Student: Here are the two chains we start from.

The target is a putative restriction endonuclease domain-containing protein from Alphaproteobacteria: MTVQTPVQMDKSAFLTWAERQEENFELVRGRIVMMTGGLRGHWQIAFDLAKALDARLDPDTWAVLPEFGVDVGPSTVRFPDVVVDPADGARTDRTATAPVFIAEVLSPSSERIDLGDKAAEYLLLPSLRTYLVVAQDEPKAWVWTRTSAGFPPGPAVLDDPQAAVDIPALGIELPLSEIYRRIRFE

The starting design is a 65-residue minibinder: MDIKEQAKEILSKVSEEKKKKHPNMEKETLAMLDFALDQMETGNIKKYTNGELVDKMEEWLEEYQ

Computed backbone of the complex, before any changes:
């Protein structure tokens, strides 16, 4: 009797099952992992980030997709706060087809994950050109930008409130002041 | 005994230290079980006995460090 193999975690089956659940889950290396609810600041920053992107991008070319699924490899599906994908994906898709930009709003409990594990996963996506992490509790951002040599080993750090995130693949800049326009620090 | 009741019993044996370190562990473990039961009902995977599901749950819980 050797049939005690792990329960198979088909990503498609996971996605269908997950949409029926009261809680929000990601699939992380074959494990179902609960996504925790965000604080008010998280929601406000994520909204303003998506709004700033949408205001600058041609909707016939790019889709700005808050909390949309990203297939990041074997047995892992993430739901980043903001994804930019080509506009020509099917309306029935549950995951991005070729995401060029991903952003996460850092929570106090997820800093290591957003800057470490998720970065390692997202930076391996062939389509990805920019990964952005923004802080909630200070005007600070971490930006990985793919060059002809690939992604650098670490992010550029923006901690000047007057700075802007350069997103060359999309031909836009996002001022930190606009991302944080609804946030009062301290 | 119902597999969901067995699951609650198994989860009750996890140390308070581990529960505090992993506040979502119980919900994640129960979600894994619910997913497995769903896949068994739809025929996507073989039907496991309750004993086999208990063994799986213990393996899942061991991965929380």
């Amino acid at each position: 009797m050797t049939v005690q193999t792990p329960v198979q975690m088909d990503k498609s089956a996971f996605l269908t099952w997950a949409e029926r659940q009261e809680e929000n889950f990601e699939l992380v290396r074959g494990r179902i992992v609960m996504m925790t609810g965000g604080l008010r600041g998280h929601w406000q920053i994520a909204f303003d980030l998506a709004k700033a992107l949408d205001a600058r991008l041609d909707p016939d070319t790019w889709a700005v997709l808050p909390e949309f699924g990203v297939d990041v490899g074997p047995s892992t599906v993430r739901f980043p706060d903001v994804v930019v994908d080509p506009a020509d994906g099917a309306r029935t898709d549950r995951t991005a087809t070729a995401p060029v930009f991903i952003a996460e709003v850092l929570s106090p409990s997820s800093e290591r994950i957003d800057l470490g594990d998720k970065a390692a996963e997202y930076l391996l996506l062939p389509s990805l050109r920019t990964y952005l992490v923004v802080a909630q509790d200070e005007p600070k951002a971490w930006v990985w930008t793919r060059t002809s040599a690939g992604f650098p080993p670490g992010p550029a750090v923006l901690d000047d409130p007057q700075a802007a995130v350069d997103i060359p693949a999309l031909g836009i800049e996002l001022p930190l002041s606009e991302i944080y326009r609804r946030i009062r620090f301290e | 005994m119902d597999i969901k009741e067995q699951a609650k019993e198994i989860l009750s044996k996890v140390s308070e230290e581990k529960k505090k370190k992993h506040p979502n562990m119980e919900k994640e473990t129960l979600a894994m079980l619910d997913f497995a039961l769903d896949q068994m009902e739809t025929g996507n995977i073989k039907k496991y006995t309750n004993g086999e599901l208990v063994d799986k749950m213990e393996e899942w819980l061991e991965e929380y460090q």

How does it sit?

Tutor: Its third helix lies across the target's Trp17, Phe25 and the strand from Arg31 to Met34, while its fourth meets the loop around Pro6 and also reaches Arg31. All the structures and binding effects we discuss are computed, and none is measured. Each mutant is compared with the working design, the best so far.

Student: Would leucine in place of the binder's Ala31 tighten or loosen the grip?

Tutor: Loosen it, by prediction. This third-helix alanine rests against the target's Trp17 and Phe25. Leucine also reaches Ile32 and Met34, but the binder's Phe35 loses the target's Ile32, and its Ala36 loses Val7. The extra bulk probably nudges the helix out of place. Alanine stays.

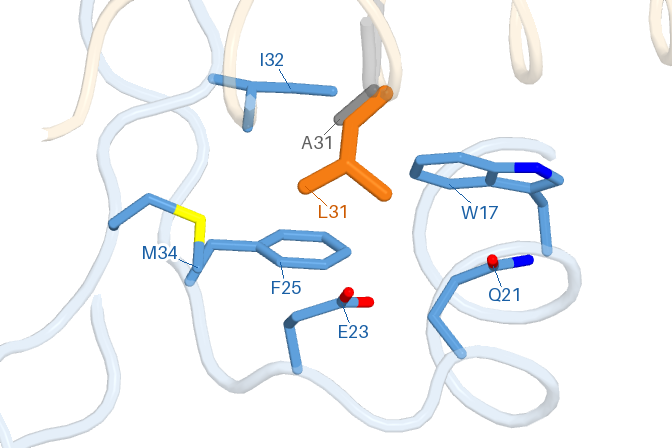
Leucine in place of Ala31, with the old side chain gray, the new one orange and target residues, including Trp17 and Phe25, blue. Each close-up shows one of several predicted models, with close polar atoms joined by dashes; the text follows the consensus of the predictions, so the two can differ.

Student: Does valine in place of the binder's Asp34 hurt or help?

Tutor: It hurts the predicted binding badly. From the third helix, aspartate hydrogen-bonds to the target's Trp17. Valine cannot make that bond and is less comfortable in a helix, either of which may explain why the mutant has no reliable placement on the target. We keep aspartate.

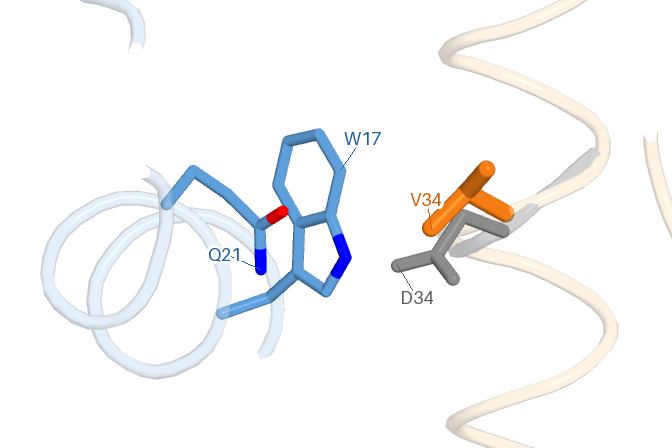
Valine in place of Asp34, near the target's Trp17 and Gln21.

Student: Do isoleucine in place of the binder's Glu28 and glutamine in place of its Lys46 together weaken or strengthen the grip?

Tutor: They are expected to weaken it greatly, leaving no convincing pose. Glu28, in the third helix, lies against the target's Val33 and Met34 and hydrogen-bonds to the Met34 backbone. Lys46, in a loop, has no lasting target contact. I suspect the loss of Glu28, but the pair cannot establish that. Neither is kept.

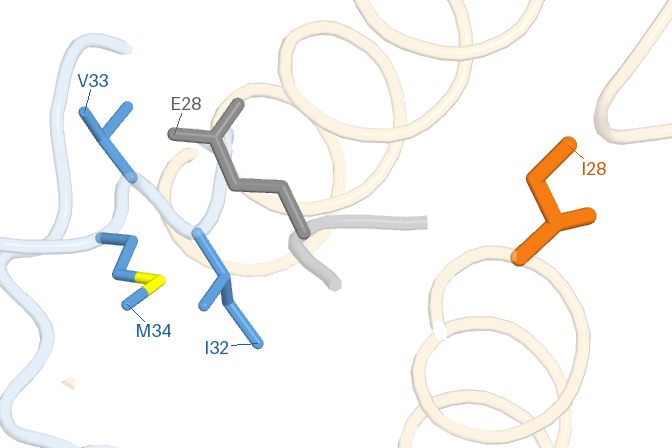
Isoleucine in place of Glu28, overlaid on the earlier design's pose beside the target's Val33 and Met34.

Student: Suppose we skip the mutant with lysine in place of both the binder's Glu28 and Glu52. Would we miss a better binder?

Tutor: No, predicted binding falls steeply, and again the pose is uncertain. Glu52, in the fourth helix, makes no regular contact with the target. At position 28, lysine cannot accept a hydrogen bond as glutamate can, though the two charge reversals could also matter together. Both glutamates stay.

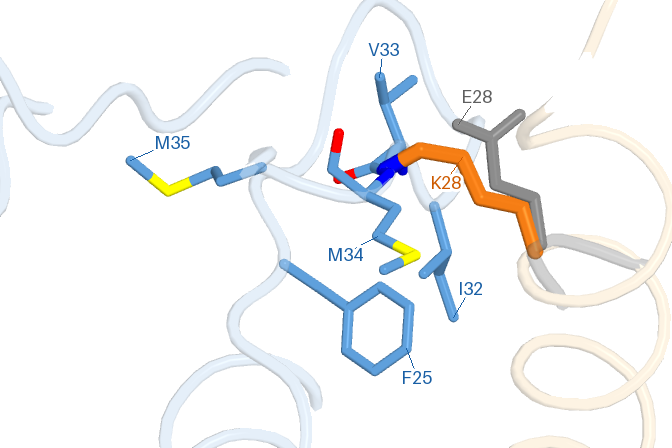
Lysine in place of Glu28, overlaid on the earlier design's pose near the target's Val33 and Met34.

Student: What does phenylalanine in place of the binder's Lys56 do to binding?

Tutor: Improvement, as modelled. This fourth-helix lysine touches the target's Pro6 and Val7 and hydrogen-bonds to the Thr5 backbone. Phenylalanine keeps only Pro6. Aromatic rings pack well against proline, which may outweigh a hydrogen bond from a flexible side chain. Phe56 joins the working design.

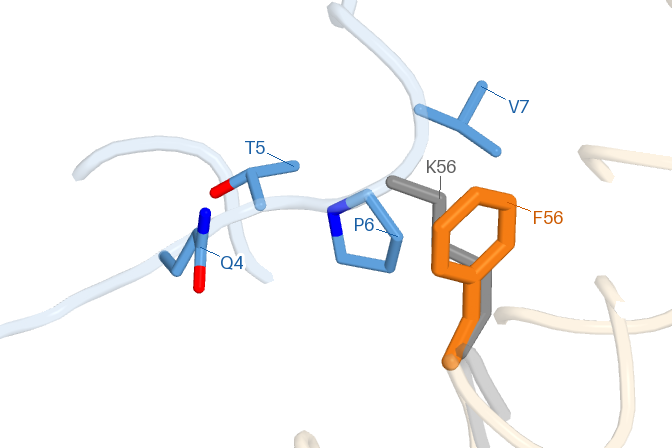
Phenylalanine in place of Lys56, beside the target's Thr5, Pro6 and Val7.

Student: What is your verdict on histidine in place of the binder's Asn24: help, hindrance or neither?

Tutor: Neither, in the predictions. Early in the third helix, asparagine touches the target's Met34. Histidine does too and extends to Thr36, but that added contact seems to count for little. Asn24 remains in the working design.

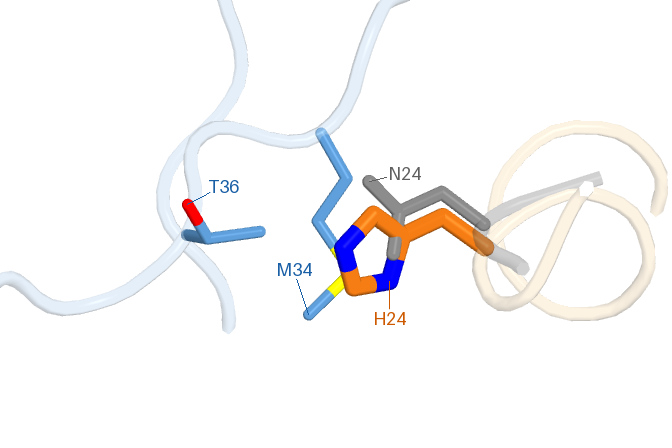
Histidine in place of Asn24, with the target's Met34 and Thr36.

Student: Would lysine in place of the binder's Glu63 make the hold tighter or looser?

Tutor: Much looser, as computed. This fourth-helix glutamate lies against the target's Arg31, with which it forms a salt bridge in the starting design. Lysine still touches the arginine but brings two positive charges together, so repulsion is the likely cause. Glutamate stays.

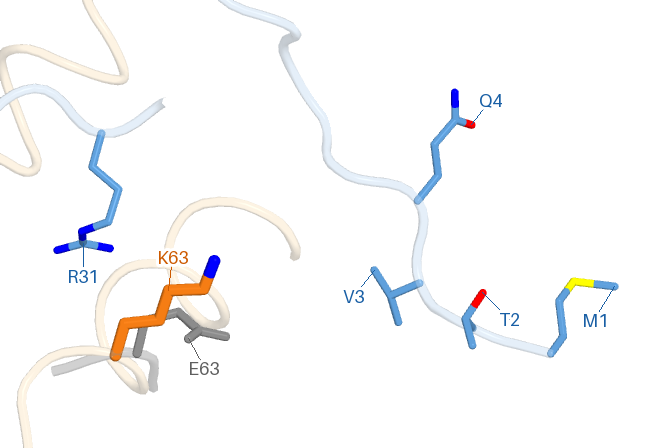
Lysine in place of Glu63, near the target's Arg31.

Student: Does tyrosine in place of the binder's Ala36 hurt or help?

Tutor: It helps predicted binding. The third-helix alanine touches the target's Val7. Tyrosine reaches Pro6 and hydrogen-bonds to the Val7 backbone. An exposed loop plausibly suits a side chain offering both a flat face and a hydroxyl. We carry Tyr36 forward.

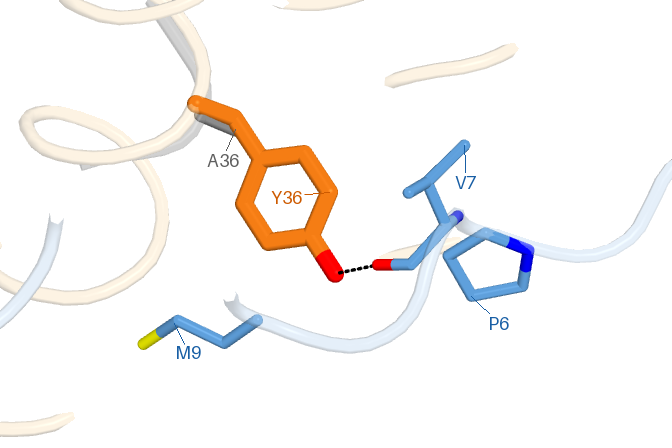
Tyrosine in place of Ala36, by the target's Pro6 and Val7.

Student: Do histidine in place of the binder's Asn24 and tyrosine in place of its Phe35 together weaken or strengthen the grip?

Tutor: They are predicted to strengthen it. Histidine again adds the target's Thr36 to Met34. Tyrosine, midway along the third helix, fills the same largely hydrophobic patch as phenylalanine: the target's Met9, Ala13, Phe14, Trp17 and Ile32. Histidine alone is neutral in an earlier design, which points toward tyrosine, but tyrosine is not tested alone and its contacts offer no explanation. Both enter the working design.

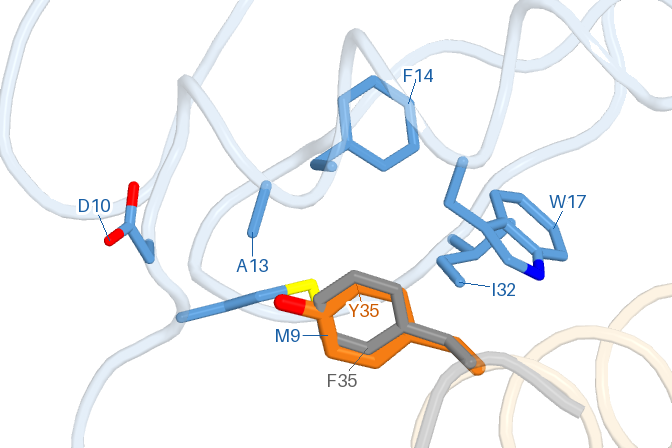
Tyrosine in place of Phe35, among the target's Met9, Ala13, Phe14, Trp17 and Ile32.

Student: If we pass over glutamate in place of the binder's Asp34, do we miss a better binder?

Tutor: No, expected binding drops sharply. Aspartate's hydrogen bond to the target's Trp17 gives way to a glancing touch, and the binder's Met32 loses the target's Met9. The charge is unchanged, so the valine and glutamate results together suggest a need for a hydrogen-bond acceptor of just the right length. Asp34 stays.

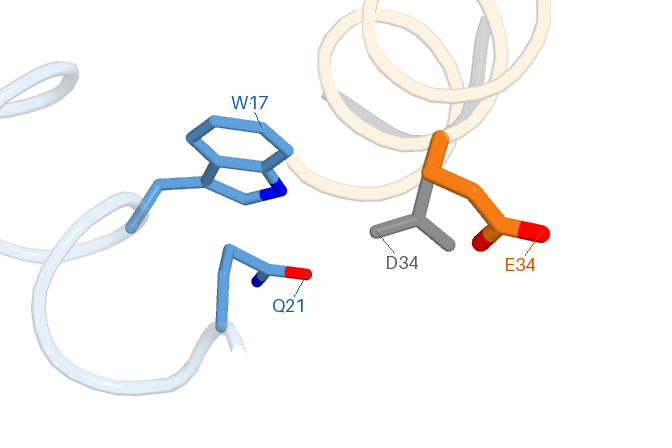
Glutamate in place of Asp34, near the target's Trp17 and Gln21.

Student: How would you sum up aspartate in place of the binder's Gln39 with leucine in place of its Glu59?

Tutor: A decline in predicted binding. Gln39, in the third helix, just brushes the target's Ala13, and aspartate has no consistent contact. In the fourth helix, leucine trades Glu59's hydrogen bond with the target's Thr5 for contact with Val3. The binder's Trp60 and Lys27 gain contacts, but its Met32 loses the target's Arg31 and Ile32. Either change could be responsible, and neither is kept.

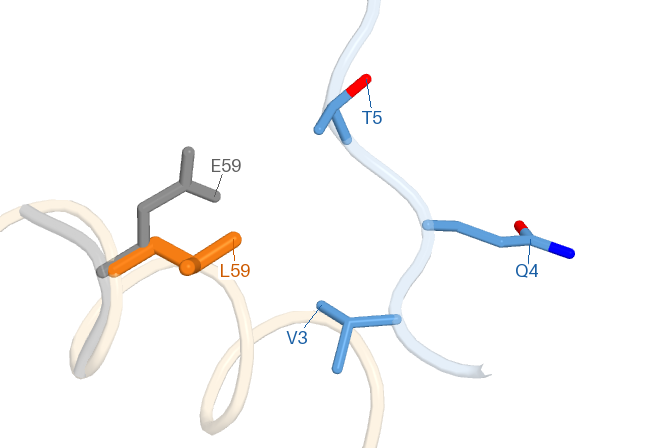
Leucine in place of Glu59, beside the target's Val3, Gln4 and Thr5.

Student: Is phenylalanine in place of the binder's Tyr64 a help, a hindrance or neither?

Tutor: Neither, as modelled. In this loop near the binder's end, either ring only grazes the target's Arg31, so the hydroxyl appears dispensable. The binder's Glu59 picks up the target's Val3 without evident benefit. Tyrosine remains.

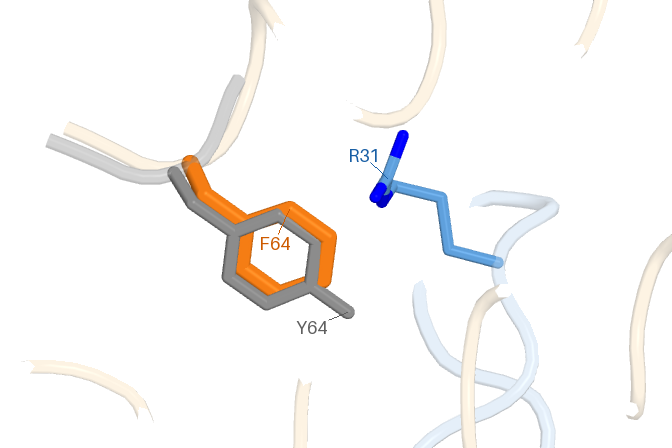
Phenylalanine in place of Tyr64, near the target's Arg31.

Student: Would serine in place of the binder's Ala31, with valine in place of its Trp60, tighten or loosen the grip?

Tutor: The prediction is a looser grip. Serine keeps the target's Trp17 and Phe25 and adds Ile32, but puts a polar group among hydrophobic ones. In the fourth helix, valine still touches the target's Arg31, yet the hydrogen bond from the Trp60 backbone disappears. Among other shifts, the binder's Tyr35 loses the target's Phe14 and Ile32. We cannot divide the blame, and both originals stay.

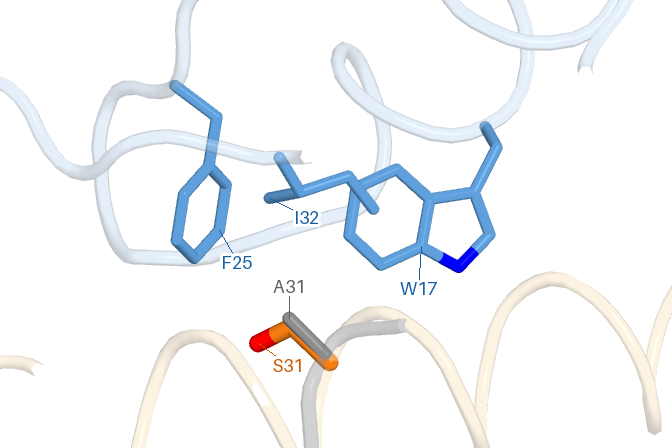
Serine in place of Ala31, with the target's Trp17, Phe25 and Ile32.

Student: Does isoleucine in place of the binder's Tyr35 help or hurt?

Tutor: It hurts greatly, by computation. Isoleucine keeps the target's Met9, Phe14 and Trp17 but loses Ala13 and Ile32. The binder's Gln39 gains Ala13, while its Asp38 comes off Trp17. A short, branched side chain probably cannot span this patch as a ring does. We keep tyrosine.

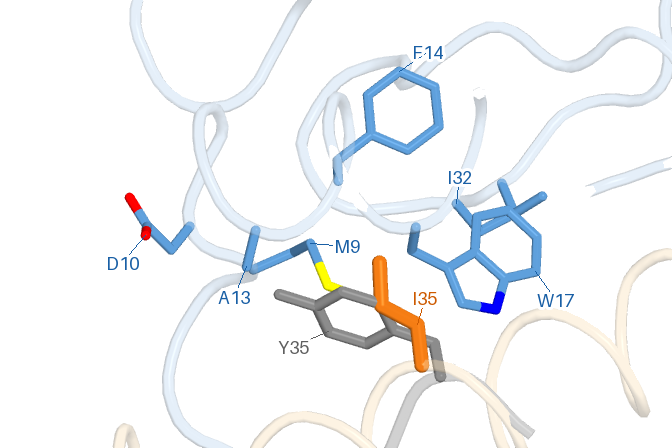
Isoleucine in place of Tyr35, among the target's Met9, Ala13, Phe14, Trp17 and Ile32.

Student: Do tryptophan in place of the binder's Tyr35 and valine in place of its Tyr36 weaken or strengthen the hold?

Tutor: They weaken the predicted hold considerably. Tryptophan keeps Tyr35's partners and adds the target's Val7, and valine still touches Pro6. The binder's His24 and Lys27 gain contacts, but its Met32 loses the target's Met9, Arg31 and Ile32. Tryptophan may crowd the site, valine may cover the loop poorly, or both. The tyrosines stay.

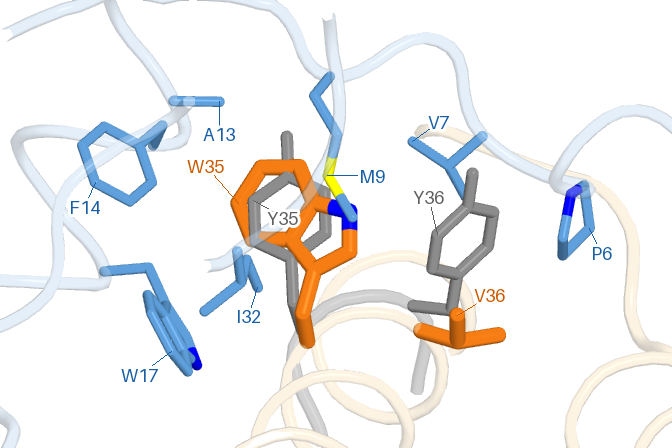
Tryptophan in place of Tyr35 and valine in place of Tyr36, near the target's Pro6, Val7, Met9 and Trp17.

Student: Would leaving out glutamine in place of the binder's Met32 cost us a better binder?

Tutor: No, it is expected to bind about the same. This third-helix methionine nestles against the target's Met9, Arg31 and Ile32. Glutamine still packs against Met9 and Arg31 and hydrogen-bonds to the backbone of Gly30 and Ile32, perhaps making up for its less hydrophobic surface. Methionine remains.

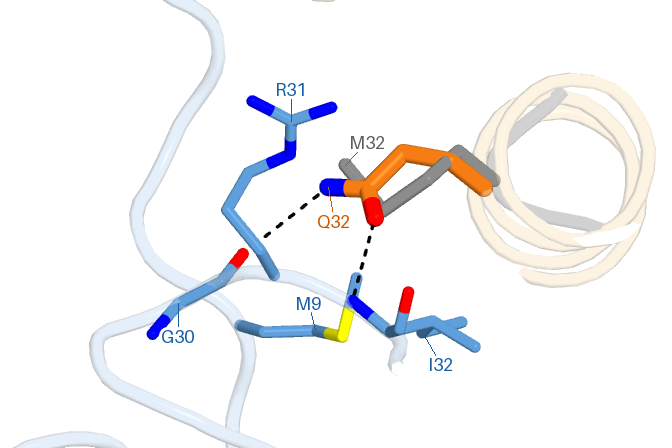
Glutamine in place of Met32, with the target's Met9, Gly30, Arg31 and Ile32.

Student: Briefly, what follows from leucine in place of the binder's Glu28?

Tutor: A steep predicted decline, with no dependable pose. This time the change stands alone. Leucine is hydrophobic enough for the target's Val33 and Met34 but cannot hydrogen-bond to the Met34 backbone. Isoleucine and lysine cannot replace that acceptor either, so its loss plausibly explains all three mutants. Glu28 stays.

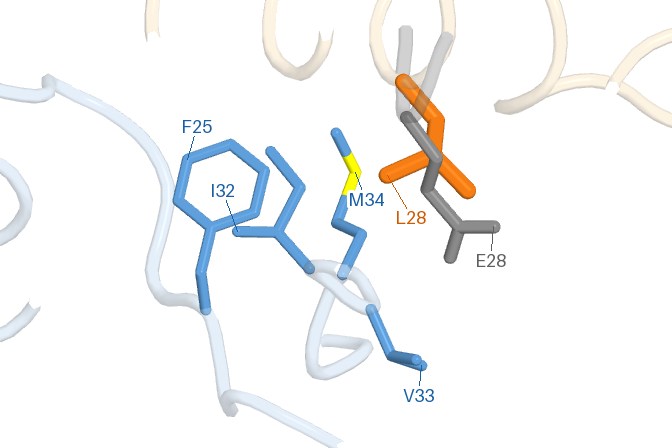
Leucine in place of Glu28, beside the target's Val33 and Met34.

Student: Which design comes out best overall?

Tutor: The one carrying His24, Tyr35, Tyr36 and Phe56. It is predicted to bind far better than the starting design, and its modelled interface is a confident one.

Its sequence is: MDIKEQAKEILSKVSEEKKKKHPHMEKETLAMLDYYLDQMETGNIKKYTNGELVDFMEEWLEEYQ

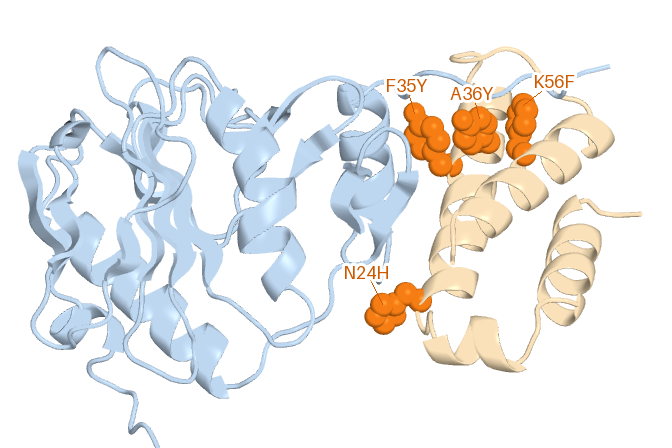
The final complex, with the target pale blue, the binder pale orange and the side chains that differ from the start as orange spheres.

Student: So what does this target want from a binder?

Tutor: The predictions favor three polar anchors on the binder: Glu28 for the target's Met34 backbone, Asp34 for its Trp17, and Glu63 for its Arg31. They also favor tyrosine at binder position 35 in the hydrophobic patch, a small alanine at 31 against the target's Trp17 and Phe25, and aromatic rings at 36 and 56 against its Pro6. The binder's Glu59 and Trp60 look worth keeping, though each is changed only in a pair, while positions 24, 32 and 64 tolerate the alternatives tried.

They disfavor removing the acceptor at binder position 28, lengthening or removing the one at 34, adding bulk at 31, losing the ring at 35, and placing a positive charge at 63, beside the target's Arg31.